Questions and answers on a designed minibinder for Transposase

The surface that this binder covers belongs to Transposase, or possibly to one domain of it, and is mostly helical. In the starting design, the contacts fall on the target's Ala23, Arg24, Ser33, Asp34, Ala35, Tyr38, Ser39, Arg41 and Lys42. Positive charge dominates this patch, with Asp34 as an acidic exception and Ala35 and Tyr38 offering less polar ground. The binder is a 91-residue helical protein that meets it mainly through its helices 3 and 4.

All structures and all changes in binding described here are a computational model's predictions; none has been observed in an experiment.

Target, Transposase: MKKRFSDEQIISILREAEDGVSARELCRKHAISDATFYSWRKKFGGMEVPEVKRLKSLEEENARLKKLLAEAMLDKEALQVALGRKY
Binder, starting design and first parent sequence: SMLKYILEIVKKVDKNNLKELADVTEFYLDVVDIDDEDEYDALEELLENAPGYIYVLEKEIDDEDAIEFMKRADKRFKEIAKELEKIIARQ

The predicted pose of the binder on its target:
């Protein structure tokens, strides 16, 4: 089972890294992979908790919009077939 | 197929194609209902490693911990490519 981390915990870990604690020590201390640690630094580096929450909200909205777009394209294709047209 | 496209990118992992690899893999996982557990696990591992790999390259991090991560991730990308080849062949 993968351990879950709150936004606050993630930011705290990244601040320790900024303070000079090694990636190896942080990964061991918090039981995370180095891949996860570096991924967090890319995605959240330099952010505060409110910024992280905003980013996650935007990502969720983006995923929702992608799904709705795909559905709309399928609906458009179905209507075009019914009208005897292709675009 | 999109899975074949992902395979071709992962076979030639470099600085220029890693962002595309991550973006396409994330889209595929978001949109496609994947029933094959091996396929899902392989793609999820790509997304686990690619962003951090890009970060280390972009920031030119060269300490021992970053080098170890990059070597391990390189090995996993090669292994994942082989896994994806097997998965595609059986579909």

1. Q: Does pairing Val10 to Ala with Arg72 to Lys improve complementarity at the interface with the target? Val10, on helix 1, has no steady target contact, while Arg72, on helix 4, forms a salt bridge with the target's Asp34.
A: Yes, predicted binding improves, and both substitutions enter the parent sequence. Lys72 keeps the salt bridge with Asp34, as its positive charge allows. New contacts appear elsewhere: the binder's Asp30 and Asp33 form salt bridges with the target's Lys66 and Lys67, and Val31 packs against Lys66. The contacts don't show which substitution matters.

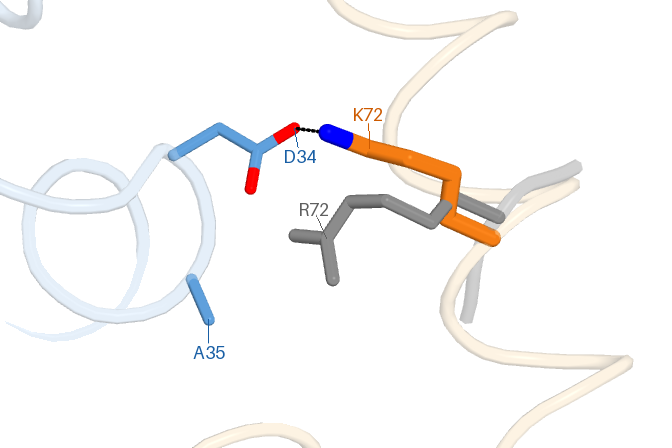
Arg72 to Lys, with the old side chain in gray, the new one in orange and the target's Asp34 and Ala35 in blue. The close-ups each come from a single predicted structure, whose polar contacts are dashed; the text goes by what most predictions agree on, which may be fewer bonds.

2. Q: Would you expect Phe27 to Asp to loosen this binder's hold on the target? Phe27 sits on helix 2 and makes only slight contact with the target's Lys66.
A: Yes, the model expects it to loosen greatly, so the parent sequence is kept. The mutant has no reliably predicted placement, which leaves no new contacts to read. A likely reason is the loss of a large nonpolar side chain, which an acid's attraction to Lys66 does not seem to offset.

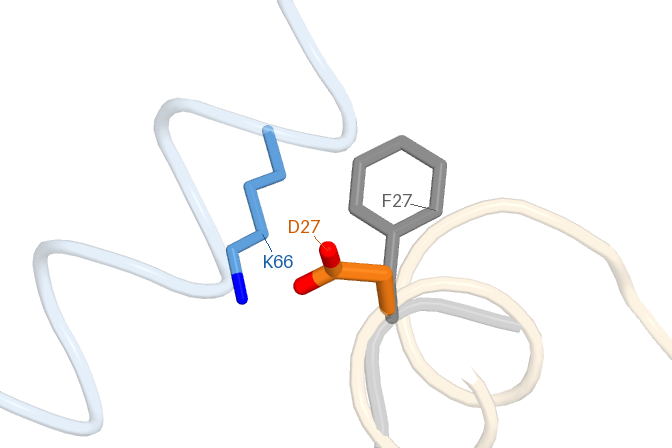
Phe27 to Asp, laid onto the earlier design's pose, with the target's Lys66.

3. Q: Verdict on Val24 to Ala, Ile54 to Glu and Glu64 to Asp together? Val24, on helix 2, has no steady contact. Ile54, on helix 3, packs against the target's Lys42, and Glu64, on helix 4, just grazes Arg24.
A: Beneficial, by prediction, and all three substitutions are carried forward. Glu54 now forms a salt bridge with Lys42, a natural match of opposite charges. Ala24 and Asp64 have no steady contact. The new salt bridge is the plainest candidate for the gain, but the three changes are not tested apart.

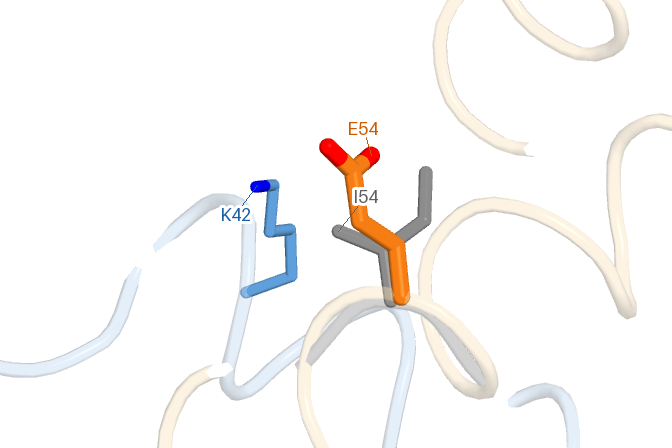
Ile54 to Glu beside the target's Lys42.

4. Q: Does Tyr55 to Trp, made with Ala66 to Ile, improve complementarity at the interface with the target? Tyr55, on helix 3, hydrogen-bonds to the target's Arg41 and packs against Arg41 and Lys42. Ala66, on helix 4, gives a backbone hydrogen bond to Tyr38.
A: No, predicted binding worsens severely, and neither substitution is kept. The model cannot settle on a pose for this mutant, so its contacts are unknown. Both new side chains are bulkier than the old ones, and crowding is a possible cause, but the two effects cannot be separated.

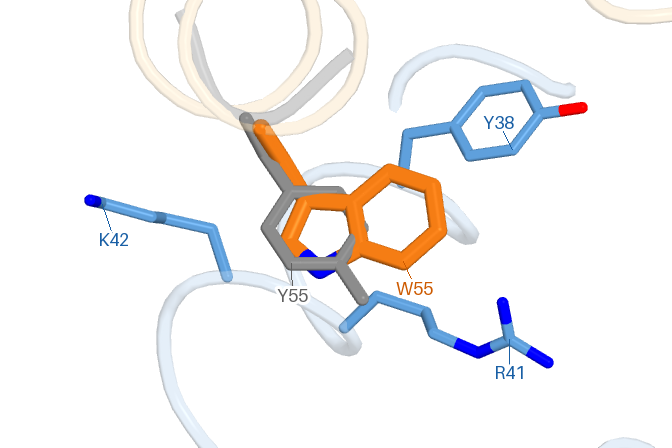
Tyr55 to Trp, with the target's Tyr38, Arg41 and Lys42.

5. Q: Would you expect Glu58 to Asp and Asp65 to Glu to loosen this binder's hold on the target? Glu58, on helix 3, forms a salt bridge with the target's Lys42. Asp65, on helix 4, packs against Ala23 and Arg24, with a salt bridge to Arg24 and a hydrogen bond to its backbone.
A: Yes, it is predicted to loosen, and the parent sequence stands. Asp58 keeps its salt bridge. Glu65 still meets Ala23 and Arg24 and adds a hydrogen bond to Ser22, but its salt bridge with Arg24 is gone. That loss may contribute, since charge pairing suits an arginine, though the pair of changes hides which one costs more.

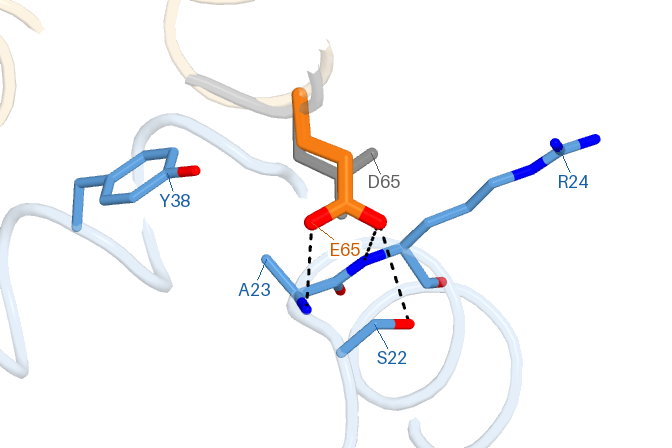
Asp65 to Glu, with the target's Ser22, Ala23, Arg24 and Tyr38.

6. Q: Verdict on Val56 to Leu? Val56 lies on helix 3 and packs against the target's Tyr38.
A: Detrimental, according to the model, so Val56 remains. Leu56 packs against Tyr38 just as Val56 does, and the listed contacts therefore do not explain the result. The larger side chain may simply fit less well here.

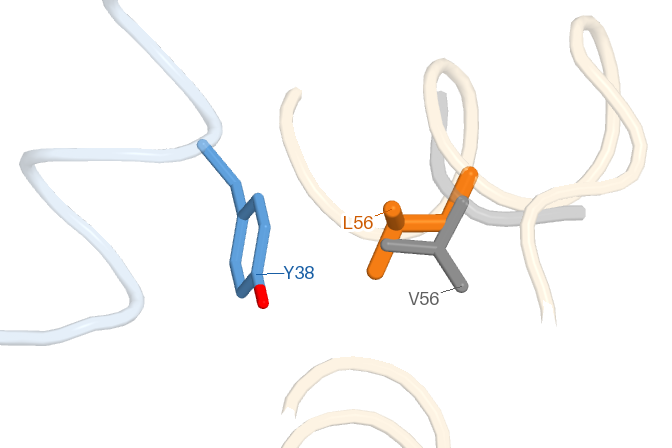
Val56 to Leu beside the target's Tyr38.

7. Q: Does combining Asp33 to Tyr with Val56 to Phe improve complementarity at the interface with the target? Asp33, in a loop, forms a salt bridge with the target's Lys67, and Val56 packs against Tyr38.
A: No, binding is predicted to be far worse, and the parent sequence is unchanged. No dependable pose emerges for the mutant. It gives up an acid that faces a lysine and puts a much larger side chain at position 56; either could do harm, and this test cannot apportion it.

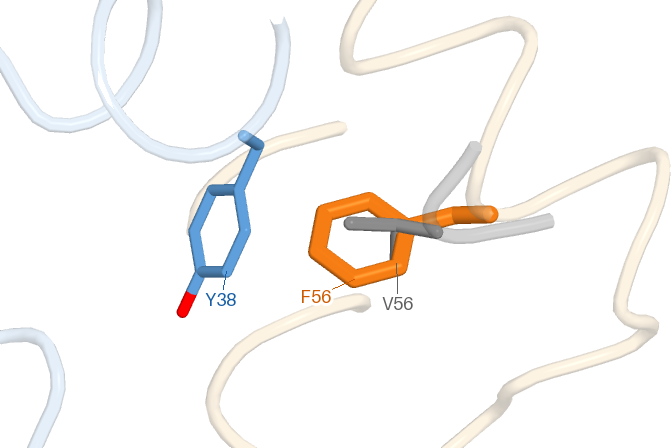
Val56 to Phe beside the target's Tyr38.

8. Q: Would you expect Phe69 to Lys to loosen this binder's hold on the target? Phe69, on helix 4, packs against the target's Asp34, Ala35 and Tyr38.
A: Yes, the predicted hold loosens drastically, and Phe69 stays. The mutant's placement is too uncertain to give contacts. Losing the aromatic, nonpolar surface that meets Ala35 and Tyr38 is the probable cause, even with Asp34 nearby as a possible partner for a lysine.

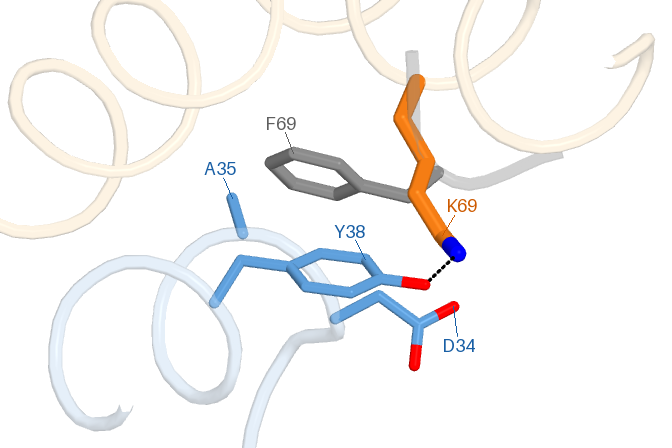
Phe69 to Lys, with the target's Asp34, Ala35 and Tyr38.

9. Q: Verdict on Asp63 to Asn with Phe69 to Leu? Asp63, in a loop, only brushes the target's Tyr38, while Phe69 packs against Asp34, Ala35 and Tyr38.
A: Strongly detrimental in the prediction, and both substitutions are dropped. Again the model offers no pose to trust. Leucine is nonpolar but smaller than phenylalanine and not aromatic, which may leave this contact underfilled; a share from position 63 cannot be ruled out.

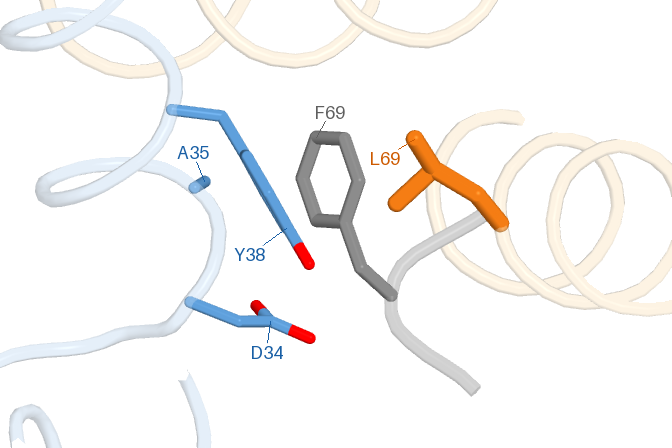
Phe69 to Leu in the Asp63 to Asn mutant, with the target's Asp34, Ala35 and Tyr38.

10. Q: Does Phe69 to Leu improve complementarity at the interface with the target when it comes with Asp33 to Trp? Phe69 has the contacts just described, and Asp33 holds its salt bridge with the target's Lys67.
A: No, predicted binding is much worse, and the parent sequence carries on. There is no confident placement to examine. Tryptophan has no charge to pair with Lys67, and leucine is again the smaller side chain at position 69, so both changes are suspects.

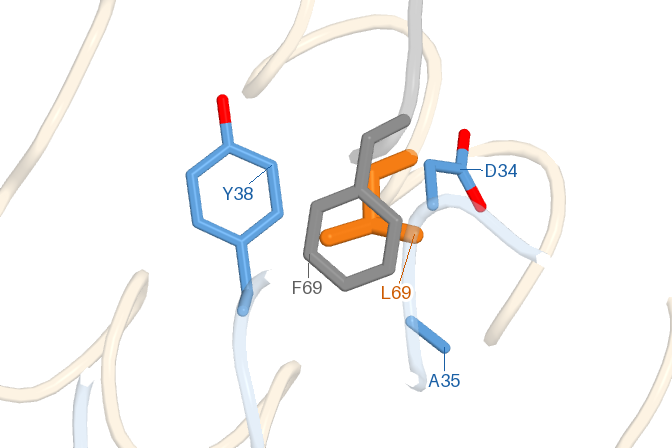
Phe69 to Leu in the Asp33 to Trp mutant, with the target's Asp34, Ala35 and Tyr38.

11. Q: Would you expect Phe69 to Trp to loosen this binder's hold on the target? This substitution stands alone, and the old side chain packs against the target's Asp34, Ala35 and Tyr38.
A: Yes, the model has it loosening, and phenylalanine is retained. Trp69 packs against the same three residues, so the contacts do not account for the loss. Tryptophan is aromatic too, which leaves its greater size as a reasonable suspicion.

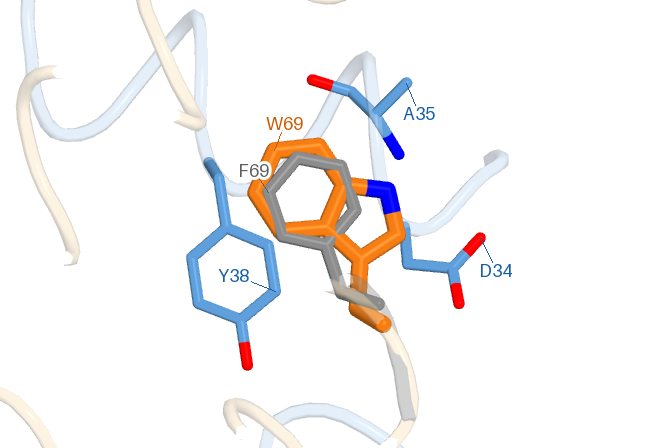
Phe69 to Trp, with the target's Asp34, Ala35 and Tyr38.

12. Q: Verdict on Asp30 to Tyr together with Glu48 to Tyr? Asp30, on helix 2, packs against the target's Ala63 and Lys66 and forms a salt bridge with Lys66. Glu48, on helix 3, hydrogen-bonds to Ser33 and Thr36 and packs against Ala35.
A: Detrimental, the model predicts, and neither tyrosine is adopted. Tyr48 reproduces all the contacts of Glu48, while Tyr30 has no steady contact at all. The visible loss is thus at position 30, where the charge that paired with Lys66 is missing, but a cost at position 48 remains possible.

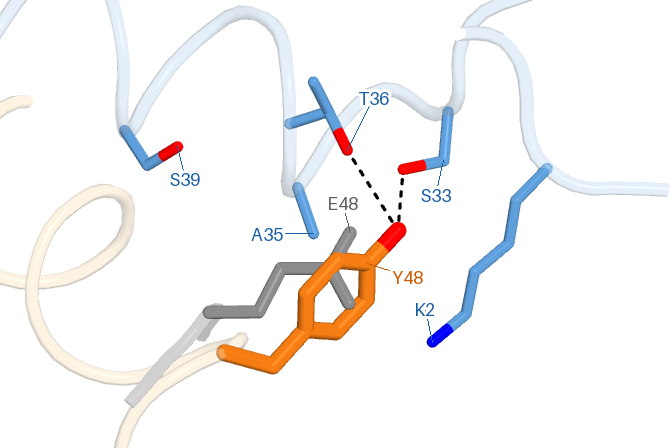
Glu48 to Tyr, with the target's Lys2, Ser33, Ala35, Thr36 and Ser39.

13. Q: Does Val31 to Gln improve complementarity at the interface with the target? Val31, on helix 2, packs against the target's Lys66.
A: No, binding worsens in the prediction, and Val31 is kept. Gln31 makes no steady contact with the target. A polar side chain probably gains less than valine from lying against the nonpolar part of the lysine.

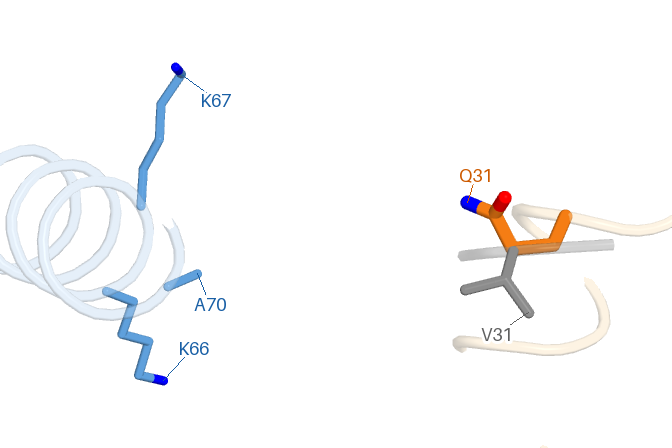
Val31 to Gln, with the target's Lys66, Lys67 and Ala70.

14. Q: Would you expect Val31 to Phe and Tyr55 to Ser to loosen this binder's hold on the target? Val31 packs against the target's Lys66; Tyr55 hydrogen-bonds to Arg41 and packs against Arg41 and Lys42.
A: Yes, a large loosening is predicted, and the parent sequence is untouched. The model does not commit to a pose. Serine is far too small to replace the aromatic surface of Tyr55, a plausible source of trouble, though Phe31 may also contribute.

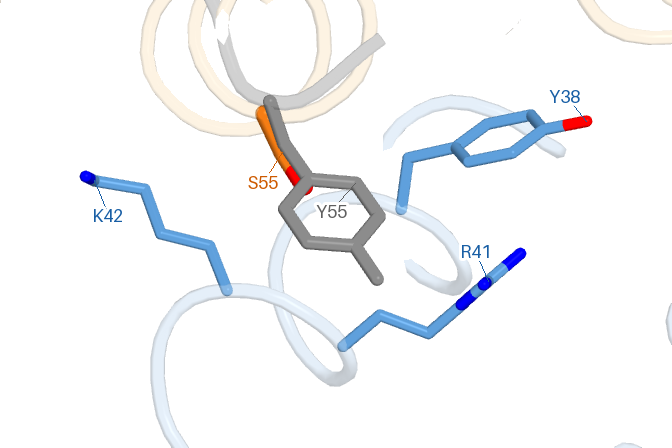
Tyr55 to Ser, with the target's Tyr38, Arg41 and Lys42.

15. Q: Verdict on Gly52 to Phe, Glu58 to Ala and Phe69 to Lys in one mutant? Gly52, on helix 3, lightly touches the target's Tyr38 and Ser39. Glu58 forms a salt bridge with Lys42, and Phe69 packs against Asp34, Ala35 and Tyr38.
A: Severely detrimental, as modelled, and all three are rejected. The pose is unreliable. Phe69 to Lys alone already gives a large predicted loss, so this result says little about the other two, although Ala58 certainly cannot form the salt bridge.

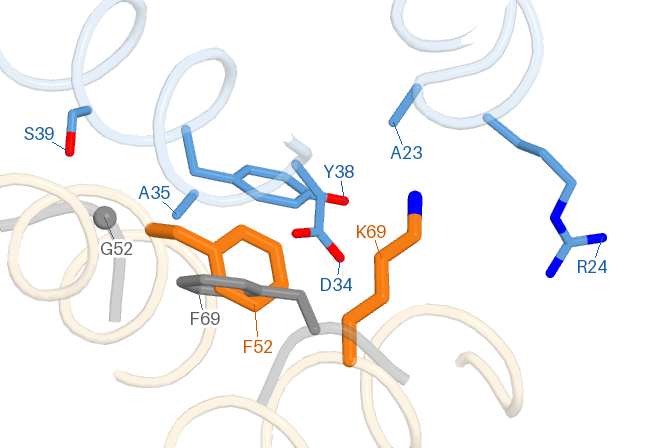
Phe69 to Lys and Gly52 to Phe, laid onto the earlier design's pose, with the target's Ala23, Arg24, Asp34, Ala35, Tyr38 and Ser39.

16. Q: Does Phe27 to Ile with Glu54 to Leu improve complementarity at the interface with the target? Phe27 now packs against the target's Lys66, and Glu54 forms a salt bridge with Lys42.
A: No, predicted binding worsens greatly, and both old residues stay. Ile27 has no steady contact, and Leu54 packs against Lys42 without the salt bridge. An aromatic contact and a charge pair disappear together, so the blame cannot be divided.

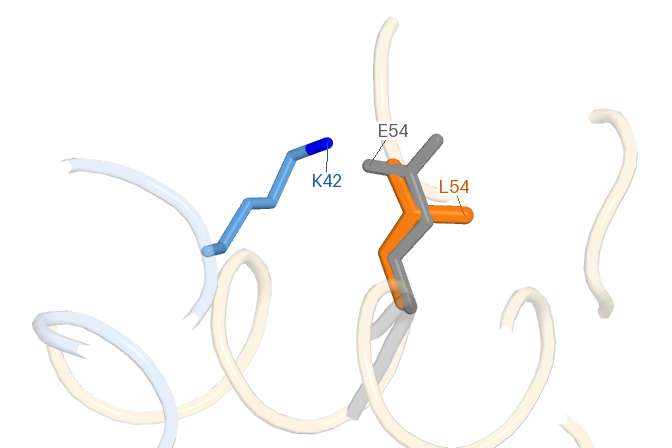
Glu54 to Leu beside the target's Lys42.

17. Q: Would you expect Pro51 to Ile to loosen this binder's hold on the target? Pro51, on helix 3, lightly touches the target's Ser39 and Lys42.
A: No, the model expects it to tighten, and Ile51 joins the parent sequence. Ile51 packs more firmly against Ser39 and Lys42. Nearby, the binder's Glu48 gains packing against Thr36 and Ser39 but loses its hydrogen bond to Ser33. The larger nonpolar side chain probably covers more of the surface.

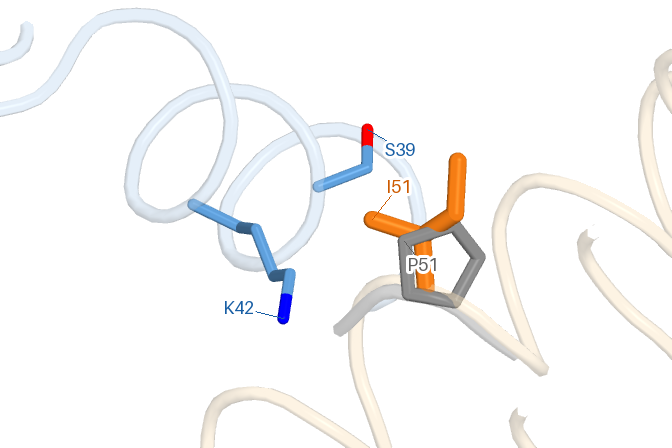
Pro51 to Ile, with the target's Ser39 and Lys42.

18. Q: Verdict on Asp30 to Phe? Asp30 packs against the target's Ala63 and forms a salt bridge with Lys66.
A: Detrimental, in the model's estimate, so Asp30 remains. Phe30 still packs against Ala63 but cannot pair with the charge of Lys66, and the neighboring Val31 loses its packing there too. The missing charge pair is the likely reason.

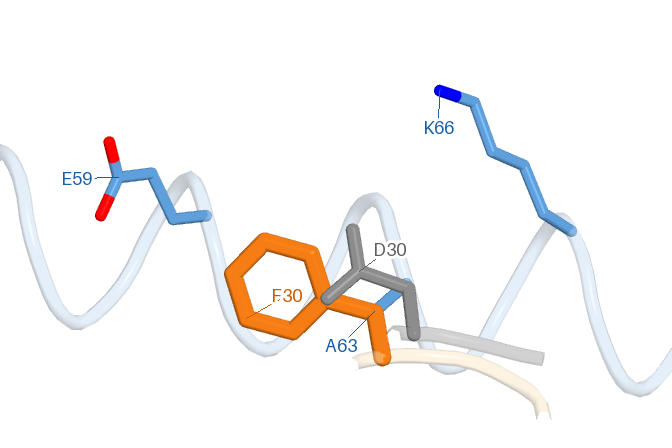
Asp30 to Phe, with the target's Glu59, Ala63 and Lys66.

19. Q: Does Gly52 to Lys, made with Lys72 to Arg, improve complementarity at the interface with the target? Gly52 lightly touches the target's Tyr38 and Ser39, and Lys72 forms a salt bridge with Asp34.
A: No, binding is predicted to fall sharply, and neither substitution is accepted. The mutant lacks a credible pose. Arginine bridged Asp34 in the starting design, so the long side chain added at position 52 is the likelier problem, though the pair is not tested separately.

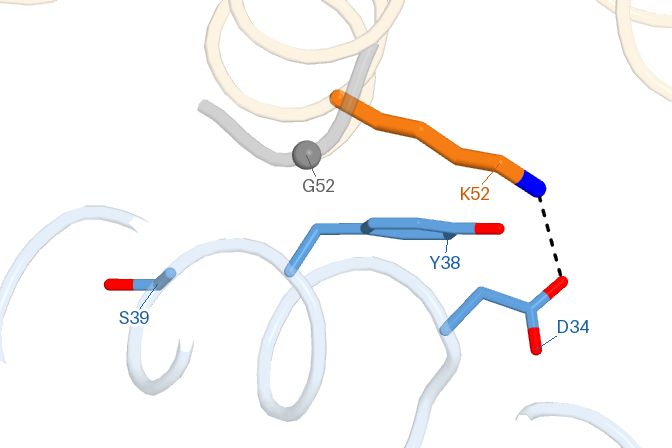
Gly52 to Lys, with the target's Asp34, Tyr38 and Ser39.

The overall best is therefore the parent sequence that includes Pro51 to Ile. It also carries Val10 to Ala, Val24 to Ala, Ile54 to Glu, Glu64 to Asp and Arg72 to Lys, and its predicted binding is far better than that of the starting design.

Binder, final design: SMLKYILEIAKKVDKNNLKELADATEFYLDVVDIDDEDEYDALEELLENAIGYEYVLEKEIDDDDAIEFMKKADKRFKEIAKELEKIIARQ

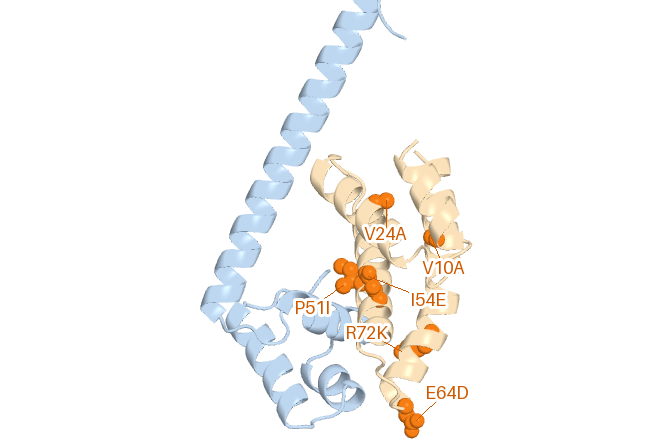
The whole final complex, with the target in pale blue, the binder in pale orange and the side chains that differ from the start as orange spheres.

Q: What does this target want from a binder?
A: The predictions favor a nonpolar core ringed by matched charges. At the core, position 69 favors phenylalanine: lysine and tryptophan each do worse alone, and leucine fails in both pairings. Position 56 favors compact valine over leucine, and position 51 favors isoleucine over proline. Phe27 and Val31 suit the edge near the target's Lys66, where Asp27 and Gln31 each do worse alone. Tyr55 looks valuable against Arg41 and Lys42, though its replacements are tested only alongside other changes.

Around that core, the target's basic residues call for acids. Asp30 facing Lys66 has the clearest support. Asp33 facing Lys67, Glu54 and Glu58 facing Lys42, and Asp65 facing Arg24 fit the same pattern, but their evidence comes from combined substitutions. At position 72 a basic residue answers Asp34, and both lysine and arginine can form that bridge.

What the predictions advise against is putting charge in place of the aromatic residues at 27 and 69, giving up the acid at 30, or assuming that a larger side chain fills the surface better. Large side chains at Gly52 also look risky, though they are never tried alone. Keeping the same contacts is no guarantee either, as Leu56 and Trp69 show.